A phenylalanine sits in a loop just ahead of a run of strands, offering its flat, greasy ring to a binding partner. It marks one side of our site on a DUF551 domain-containing protein from Caudoviricetes, the tailed phages.

Here is the target: MTTPDQEEREMTDNRLRVAAETLLQYNGVDPMTSNLVVGLIFDKFDVTEKPEPPAPFGTIRVEASSNGRSINVFISNGDGTWVQIFHDKGYGEGHLDWCAPWDDLPPGKEEVFRP

And here is the starting minibinder, 75 residues long: ERVRFDAGAGLTIETEQEGDLLIVEFFDEDDELLYRIYIKENDPKLTRFEVSENVKRVEYDPERNRLRIYLKEKQ

This is the structural model for those sequences.
Amino acid sequence: MTTPDQEEREMTDNRLRVAAETLLQYNGVDPMTSNLVVGLIFDKFDVTEKPEPPAPFGTIRVEASSNGRSINVFISNGDGTWVQIFHDKGYGEGHLDWCAPWDDLPPGKEEVFRP
Amino acid sequence: ERVRFDAGAGLTIETEQEGDLLIVEFFDEDDELLYRIYIKENDPKLTRFEVSENVKRVEYDPERNRLRIYLKEKQ
Repeated sequence: MTTPDQEEREMTDNRLRVAAETLLQYNGVDPMTSNLVVGLIFDKFDVTEKPEPPAPFGTIRVEASSNGRSINVFISNGDGTWVQIFHDKGYGEGHLDWCAPWDDLPPGKEEVFRP
Repeated sequence: ERVRFDAGAGLTIETEQEGDLLIVEFFDEDDELLYRIYIKENDPKLTRFEVSENVKRVEYDPERNRLRIYLKEKQ
């Protein structure tokens, strides 16, 4: 019996095993040996991925609505946090209904500038 | 160094970094300045902004560090 959180952890663990095998193979280790070595390591140690470093100060990512009326602009503070600018050029009837509720940081933002 | 690019939704963004300060200016399709914000590196408490007369409403949410900008209708 597997919960959604357990499925996510299992998928993350499998992704790390494949990445480690790929790294070994990229460095000249044959596939069978790579699988054996990674298996032994993951069986003996808790393996986690290093956290990604924060986006550099001034990095800009955007998320625009499909109709071009609004855009979220995210600007990195350099410490792993972002200033968010929600820009809405829409006015008149019905526009406020469009502006609901992308309140939290969704994945999939387009990076348009990196220092 | 100054960088300028189109961000979509009729918005052009220009940035200039002066040490630990980033000045970000936002322009409409007619190259008119709409608003400007000031971001200090590693200091989320320091948000300063200036708006033009084309801005109808500004809302700031400190919990999300989010500024909402609503433009006036053109008449």

The structures and changes in binding we discuss all come from computer prediction, with no laboratory measurement behind them.

That phenylalanine is the target's Phe57, and the binder meets it with Gln17, Leu22 and Glu41. Nonpolar binder side chains cover the target's Ile60, Ile71, Val73, Ile75, Val83 and Ile85, while the binder's seventh strand pairs, backbone to backbone, with target Gln84, Phe86 and Asp88. Every mutation is in the binder, and each mutant is built on the template, our best design so far.

We begin with Ala9Ser/Gly10Asp/Asn65Thr/Lys72Val, which leaves predicted binding about the same. Asp10, in a binder loop, forms a salt bridge with target Lys89, but the binder's Glu29 loses its own. On the seventh strand, Thr65 keeps its pairing with target Gln84 and drops a hydrogen bond to the backbone of Trp82. Gains and losses seem to cancel, and the template stays.

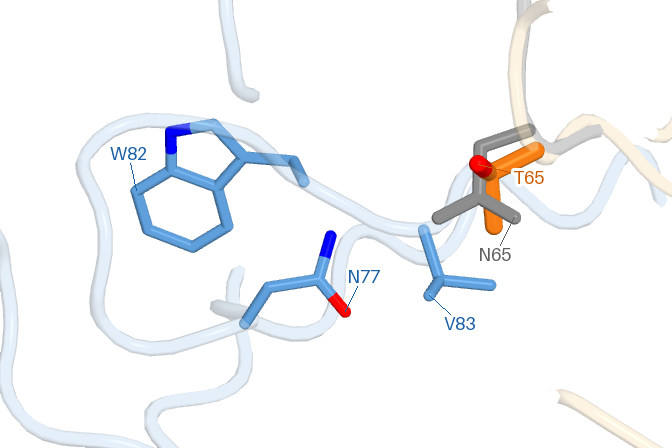
Asn65Thr near target Asn77, Trp82 and Val83, with the old side chain gray, the new one orange and the target blue. Each close-up shows one of several predicted models, with close polar atoms joined by dashes; the text counts only contacts that most of the models share.

Leu11Phe/Arg66Asp/Glu73Leu underperforms in silico. On the binder's second strand, Phe11 reaches beyond target His87 to Ile71 and Lys89. But reversing the charge at 66 removes a salt bridge to target Asp103, and the binder shifts, losing its backbone bonds to Gln84. Extra side-chain contact apparently cannot pay for a frayed strand pairing.

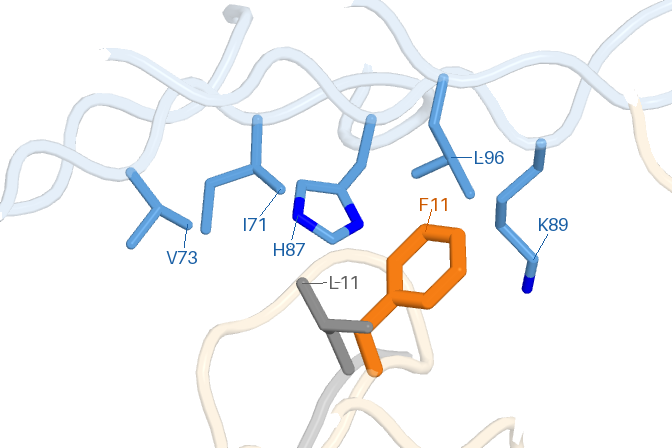
Leu11Phe among target Ile71, His87 and Lys89.

With Phe26Gln/Asn65Phe/Arg66Ile, predicted binding is much weaker. Binder Phe65 cannot make the asparagine's hydrogen bond to target Trp82, and Ile66 cannot bridge to Asp103. Position 26 hardly contacts the target either way, so any harm there might come through the binder's own packing.

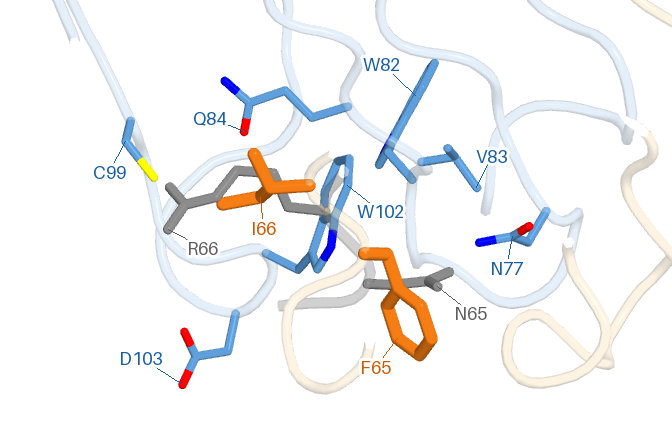
Asn65Phe/Arg66Ile beside target Trp82, Gln84 and Asp103.

Thr15Gln/Ile37Leu/Thr47Pro outperforms the template in silico. Gln15, on the second strand, is long enough to hydrogen-bond to the backbone of target Gly58 and lie against Ile60. Leu37, on the fourth, adds target Leu96 to its contact with Ile85, and Pro47 brings an idle loop position onto Val83 and Leu96. The binder also moves, its seventh strand now pairing with target Gly92, Gly94 and Leu96. We cannot divide the credit, and all three mutations enter the new template.

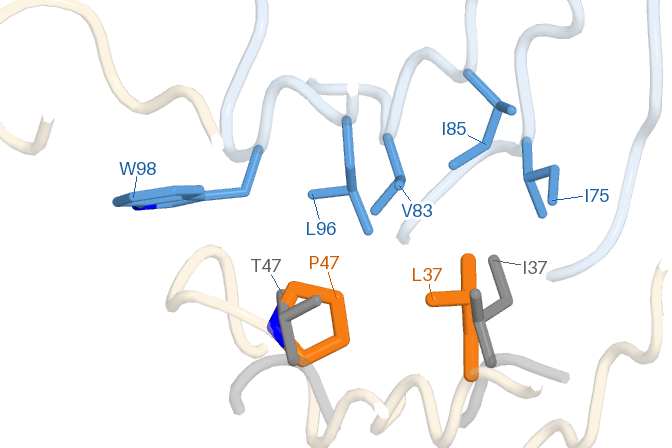
Ile37Leu/Thr47Pro with target Val83, Ile85 and Leu96.

Predicted binding is weaker for Ala9Asn/Gln15Leu/Leu37Ile/Val58Ile. Binder Asn9 gains hydrogen bonds to the backbone of target Gly68 and Ser70, Ile37 keeps the leucine's partners, and Ile58 makes no lasting contact. Leu15, though, has no amide to offer target Gly58 and trades Ile60 for Phe113, which may be the costly part.

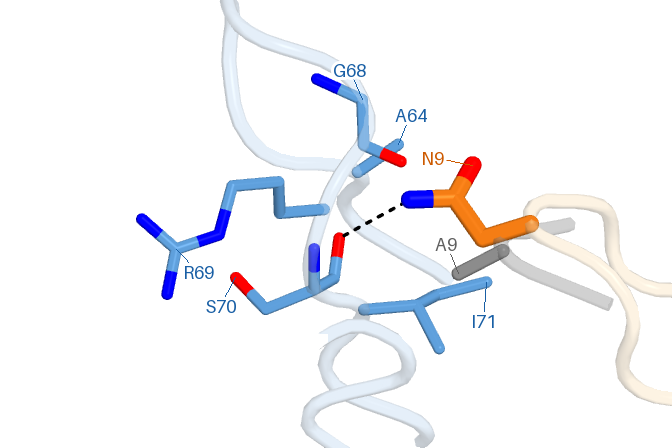
Ala9Asn beside target Gly68, Ser70 and Ile71.

Val3Thr/Gln17Glu/Leu37Pro/Leu71Gln underperforms badly in silico. Binder Pro37 loses target Ile85 and Leu96, and proline, lacking a backbone NH, probably disrupts its own strand. Binder Gln71 no longer pairs with target Gly92, and Glu17 slips off Phe57, so several parts of the interface loosen together.

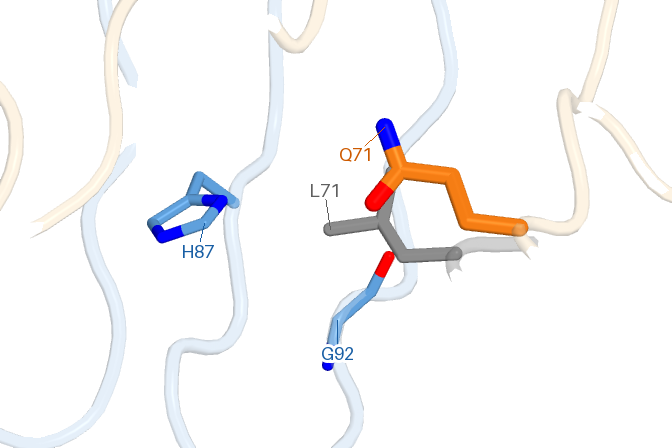
Leu71Gln near target His87 and Gly92.

For Ala9Gln/Leu11Tyr/Leu34Phe, predicted binding falls a long way. All three larger side chains find new contacts: Gln9 with the target's Gly68 and Arg69, Tyr11 with Ile71 and Lys89, and Phe34 with His87. Yet the binder shifts, its Gln15 losing target Gly58 and its Pro47 losing Leu96. Added bulk here may lever other parts away.

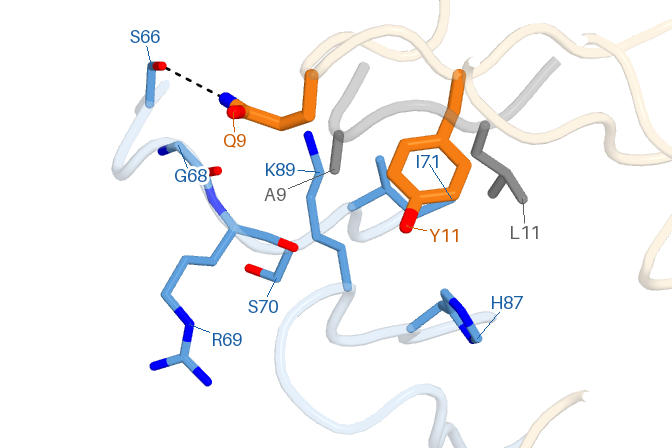
Ala9Gln/Leu11Tyr among target Arg69, Ile71, His87 and Lys89.

Ala9Gln/Gly10Gln/Leu37Tyr/Ile69Asn gives weaker predicted binding. Binder Gln9 loses the alanine's contacts with target Ser70 and Ile71, although Gln10 bonds to the backbone of Gly68. Tyr37 keeps the leucine's partners. Binder Asn69 still pairs with target Gly94 but stops resting on His95, suggesting that the side chain matters even where the backbone makes the bond.

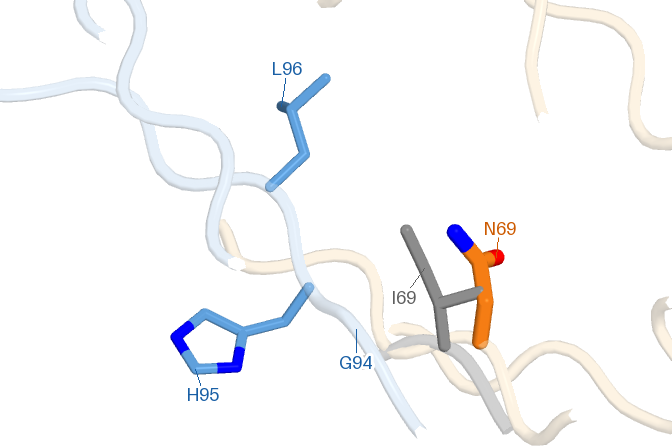
Ile69Asn alongside target Gly94, His95 and Leu96.

Ala7Glu/Ile13Ser/Val24Ala/Asn42Ile is far weaker in predicted binding, and the binder cannot be placed with confidence. We can reason only from the template, where Ile13 covers target Val73, Val24 covers Ile75, and Asn42 hydrogen-bonds to Asn77 and Asp79. Shrinking two nonpolar side chains, and adding a charge near target Val62 and Ile71, plausibly spoils the hydrophobic center.

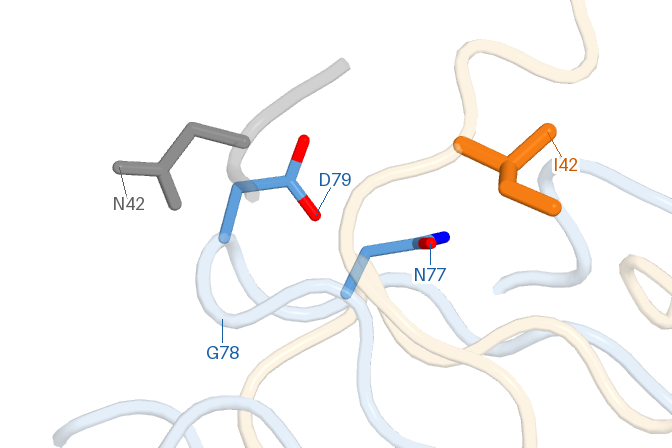
Asn42Ile, laid onto the template's pose, near target Asn77, Gly78 and Asp79.

With Tyr35Met/Lys45Arg/Phe49Gln/Leu67Ala, predicted binding is stronger. Met35, on the fourth strand, leaves target Ile85 for Leu96 and Trp98, and Gln49, on the fifth, moves from Leu96 to Trp98. Ala67 now pairs with that tryptophan in place of Leu96, as the seventh strand slides two residues along the target. Arg45 only grazes the target. Smaller side chains may make room for the big indole ring, though no mutation is tested alone. All four are carried into the template.

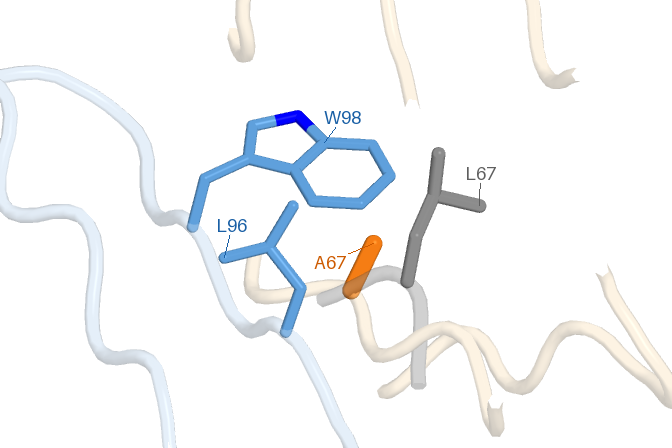
Leu67Ala with target Leu96 and Trp98.

Ala9Arg/Leu22Trp/Pro47Leu/Leu71Asn underperforms this template by a wide margin in silico. Binder Arg9 spreads to target Ala64 and Ser65, and Trp22 to Phe113 and Pro115. But Leu47 abandons the proline's hold on target Val83 and Trp98, and Asn71 loses His95. New contacts at the rim seem a poor exchange for these.

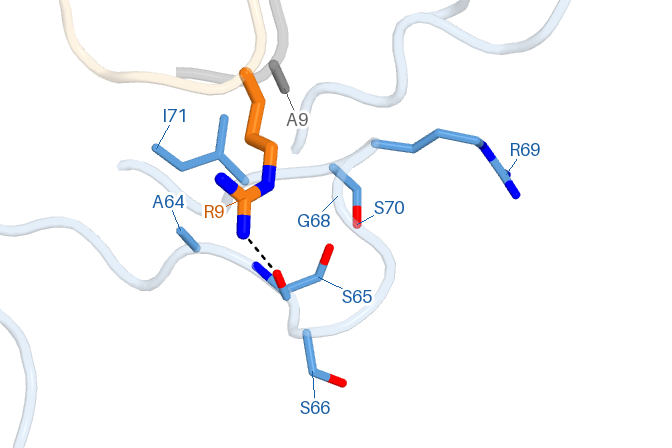
Ala9Arg near target Ala64, Ser65, Arg69 and Ile71.

Predicted binding is essentially unchanged by Glu41Lys/Arg64Lys/Tyr70Ile. Binder Lys41 lies on target Phe57 as the glutamate did, so the charge probably matters less than the flexible carbon chain. Ile70 keeps the contact with target Glu93, and position 64 stays clear of the interface. We keep the template.

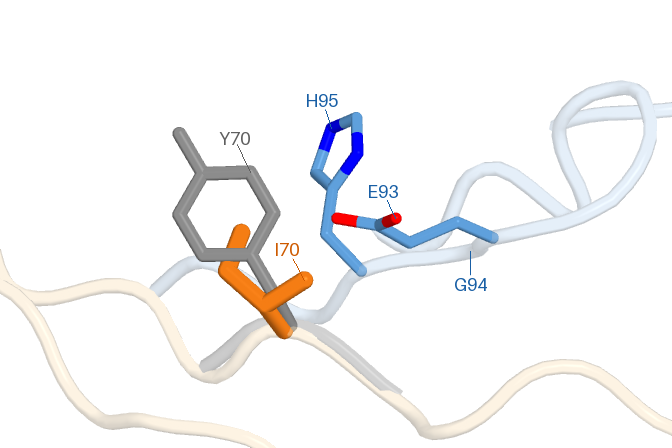
Tyr70Ile beside target Glu93, Gly94 and His95.

Leu22Tyr/Asn65Leu/Arg66Glu/Tyr70Trp sharply weakens predicted binding. Tyr22, on the binder's third strand, hydrogen-bonds to target Gly58, while binder Gln15 loses both that residue and Ile60, as if displaced. Glu66 puts a negative charge where arginine bridged to target Asp97. Leu65 keeps its contacts, and Trp70 adds target His95, without rescuing the mutant.

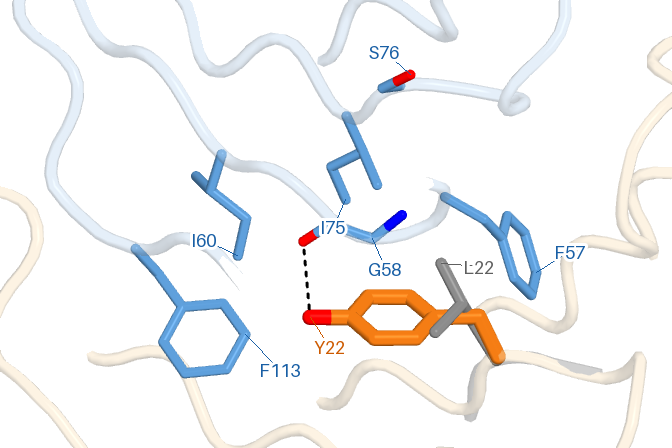
Leu22Tyr among target Phe57, Gly58, Ile60 and Ile75.

In silico, Leu22His/Ile39Phe/Arg66Glu falls far below the template. Binder His22 keeps target Phe57 and Gly58, and Phe39 adds Phe57 to Ile75 and Val83. Once again, the bond from binder Gln15 to target Gly58 and the salt bridge to Asp97 both vanish, which makes them likely suspects.

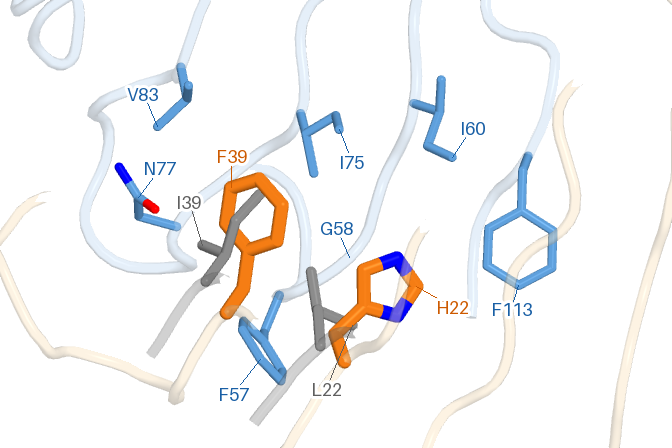
Ile39Phe/Leu22His with target Phe57, Gly58, Ile75 and Val83.

Leu22Thr/Lys40Arg/Ile69Tyr/Leu71Ala yields weaker predicted binding. Binder Tyr69 and Ala71 lose their backbone bonds to target Leu96 and Gly94, along with the packing on Trp98 and His95, so this end of the strand appears to peel away. The shorter Thr22 no longer reaches target Gly58, and Arg40 remains peripheral.

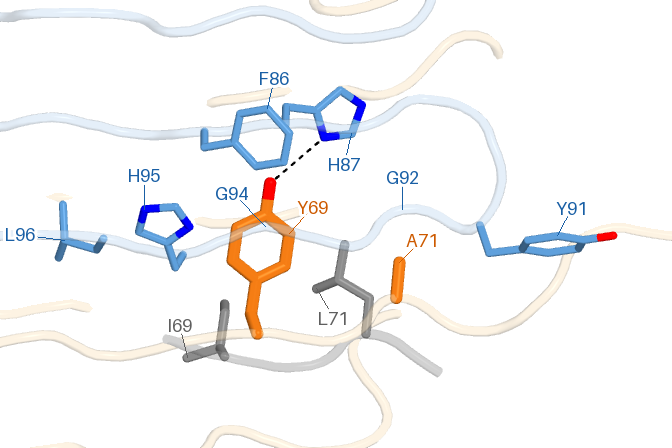
Ile69Tyr/Leu71Ala along target Gly94, His95 and Leu96.

Predicted binding is much weaker with Val24Ile/Glu41Ile/Arg57Leu/Ala67Trp. Leu57, on the binder's sixth strand, forfeits a salt bridge to target Glu93, while Ile24 and Ile41 keep their partners. Binder Trp67 still pairs with target Trp98, but binder Leu46 loses Trp98 and Cys99. A large ring replacing alanine may crowd this corner.

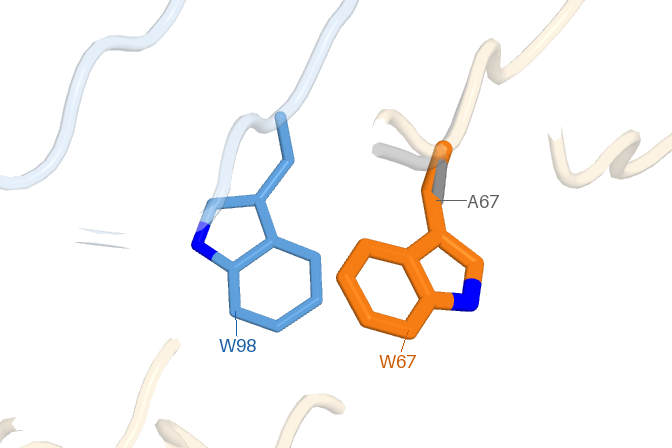
Ala67Trp against target Trp98.

Glu41Trp/Arg66Ile/Glu73Leu underperforms in silico. Binder Trp41 extends from target Phe57 to Asn77 and Gly78, perhaps wedging the loops apart, since binder Asn42 and Asp43 lose their hydrogen bonds to Asn77. Ile66 touches target Asp97 but cannot complement its charge, and Leu73 adds only a contact with Glu93.

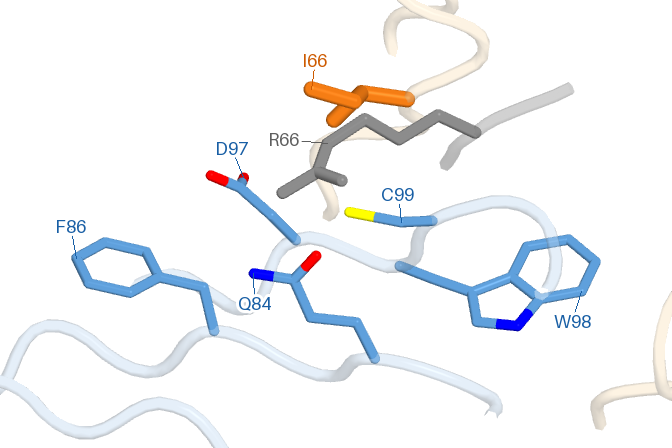
Arg66Ile near target Asp97, Trp98 and Cys99.

With Glu41Tyr/Arg68Gln/Tyr70Leu, predicted binding declines. Binder Gln68 still touches target Asp97, but the arginine's salt bridge there and its hydrogen bond to His95 are gone, a plausible cause. Leu70 lets go of target Glu93, while Tyr41 picks up Gly78.

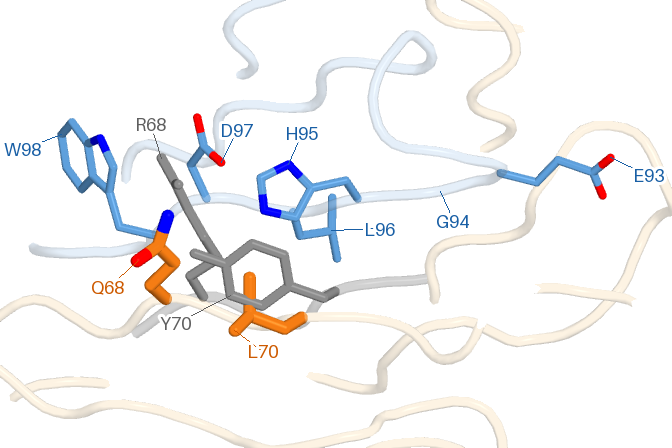
Arg68Gln/Tyr70Leu beside target Glu93, His95 and Asp97.

Val24Phe/Glu41Phe/Asn65Val also comes out weaker in predicted binding. Each new side chain gains partners on the target: Ile60 for Phe24, Asn77 and Gly78 for Phe41, and Trp98 for Val65. However, binder Gln15 loses target Gly58 and Ile60, and binder Gln17 loses Phe57. The rings seem to displace contacts that were already working.

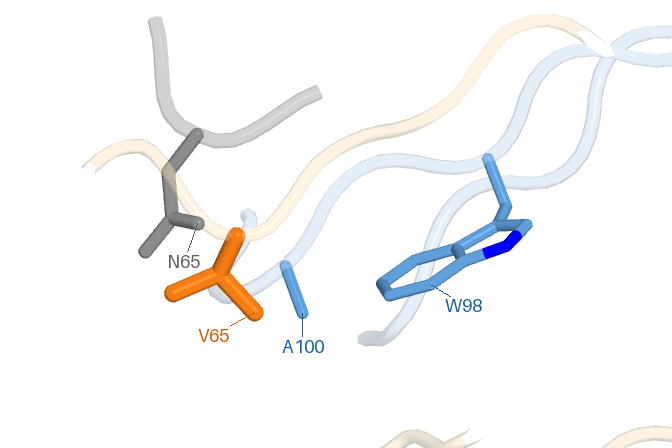
Asn65Val with target Trp98 and Ala100.

Our best design, then, combines Thr15Gln/Ile37Leu/Thr47Pro with Tyr35Met/Lys45Arg/Phe49Gln/Leu67Ala. It outperforms the starting binder in silico, and its interface is predicted with confidence.

Here is its sequence: ERVRFDAGAGLTIEQEQEGDLLIVEFFDEDDELLMRLYIKENDPRLPRQEVSENVKRVEYDPERNRARIYLKEKQ

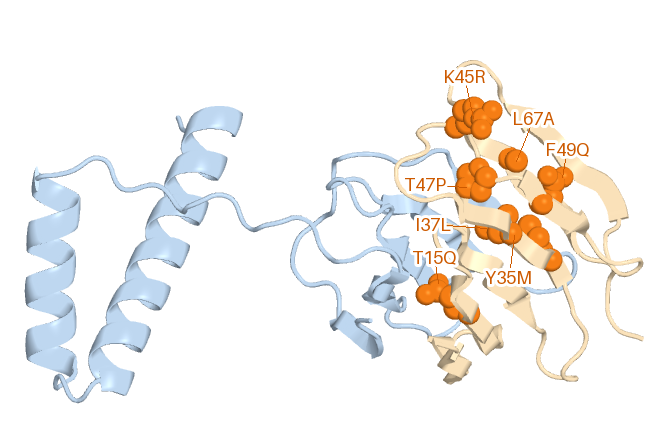
The final complex, with the target pale blue, the binder pale orange and the side chains that differ from the start as orange spheres.

So what does this target want? The mutations always came in groups, so we are reading patterns. The predictions favor an edge strand whose positions 65, 67, 69 and 71 pair with target Ala100, Trp98, Leu96 and Gly94, with a small residue at 67 and aliphatic ones at 69 and 71. They favor surrounding target Trp98 with modest side chains, here Met35, Leu37, Leu46, Pro47 and Gln49, and covering the target's hydrophobic strands with the binder's Phe5, Leu11, Ile13, Val24 and Ile39.

Around that center, the predictions favor glutamine at binder position 15 to bond with the backbone of target Gly58, leucine at 22 and a flexible chain at 41 against Phe57, and a small residue at 9. They also favor positive charge facing the target's acids, with binder Arg66 and Arg68 at Asp97, and Arg57 at Glu93.

They argue against an acid at binder position 66, proline within the fourth strand, and stripping nonpolar side chains from the center. They also argue against large rings at 11, 22, 24, 41 and 67, which often add contacts of their own while the binder loses others nearby.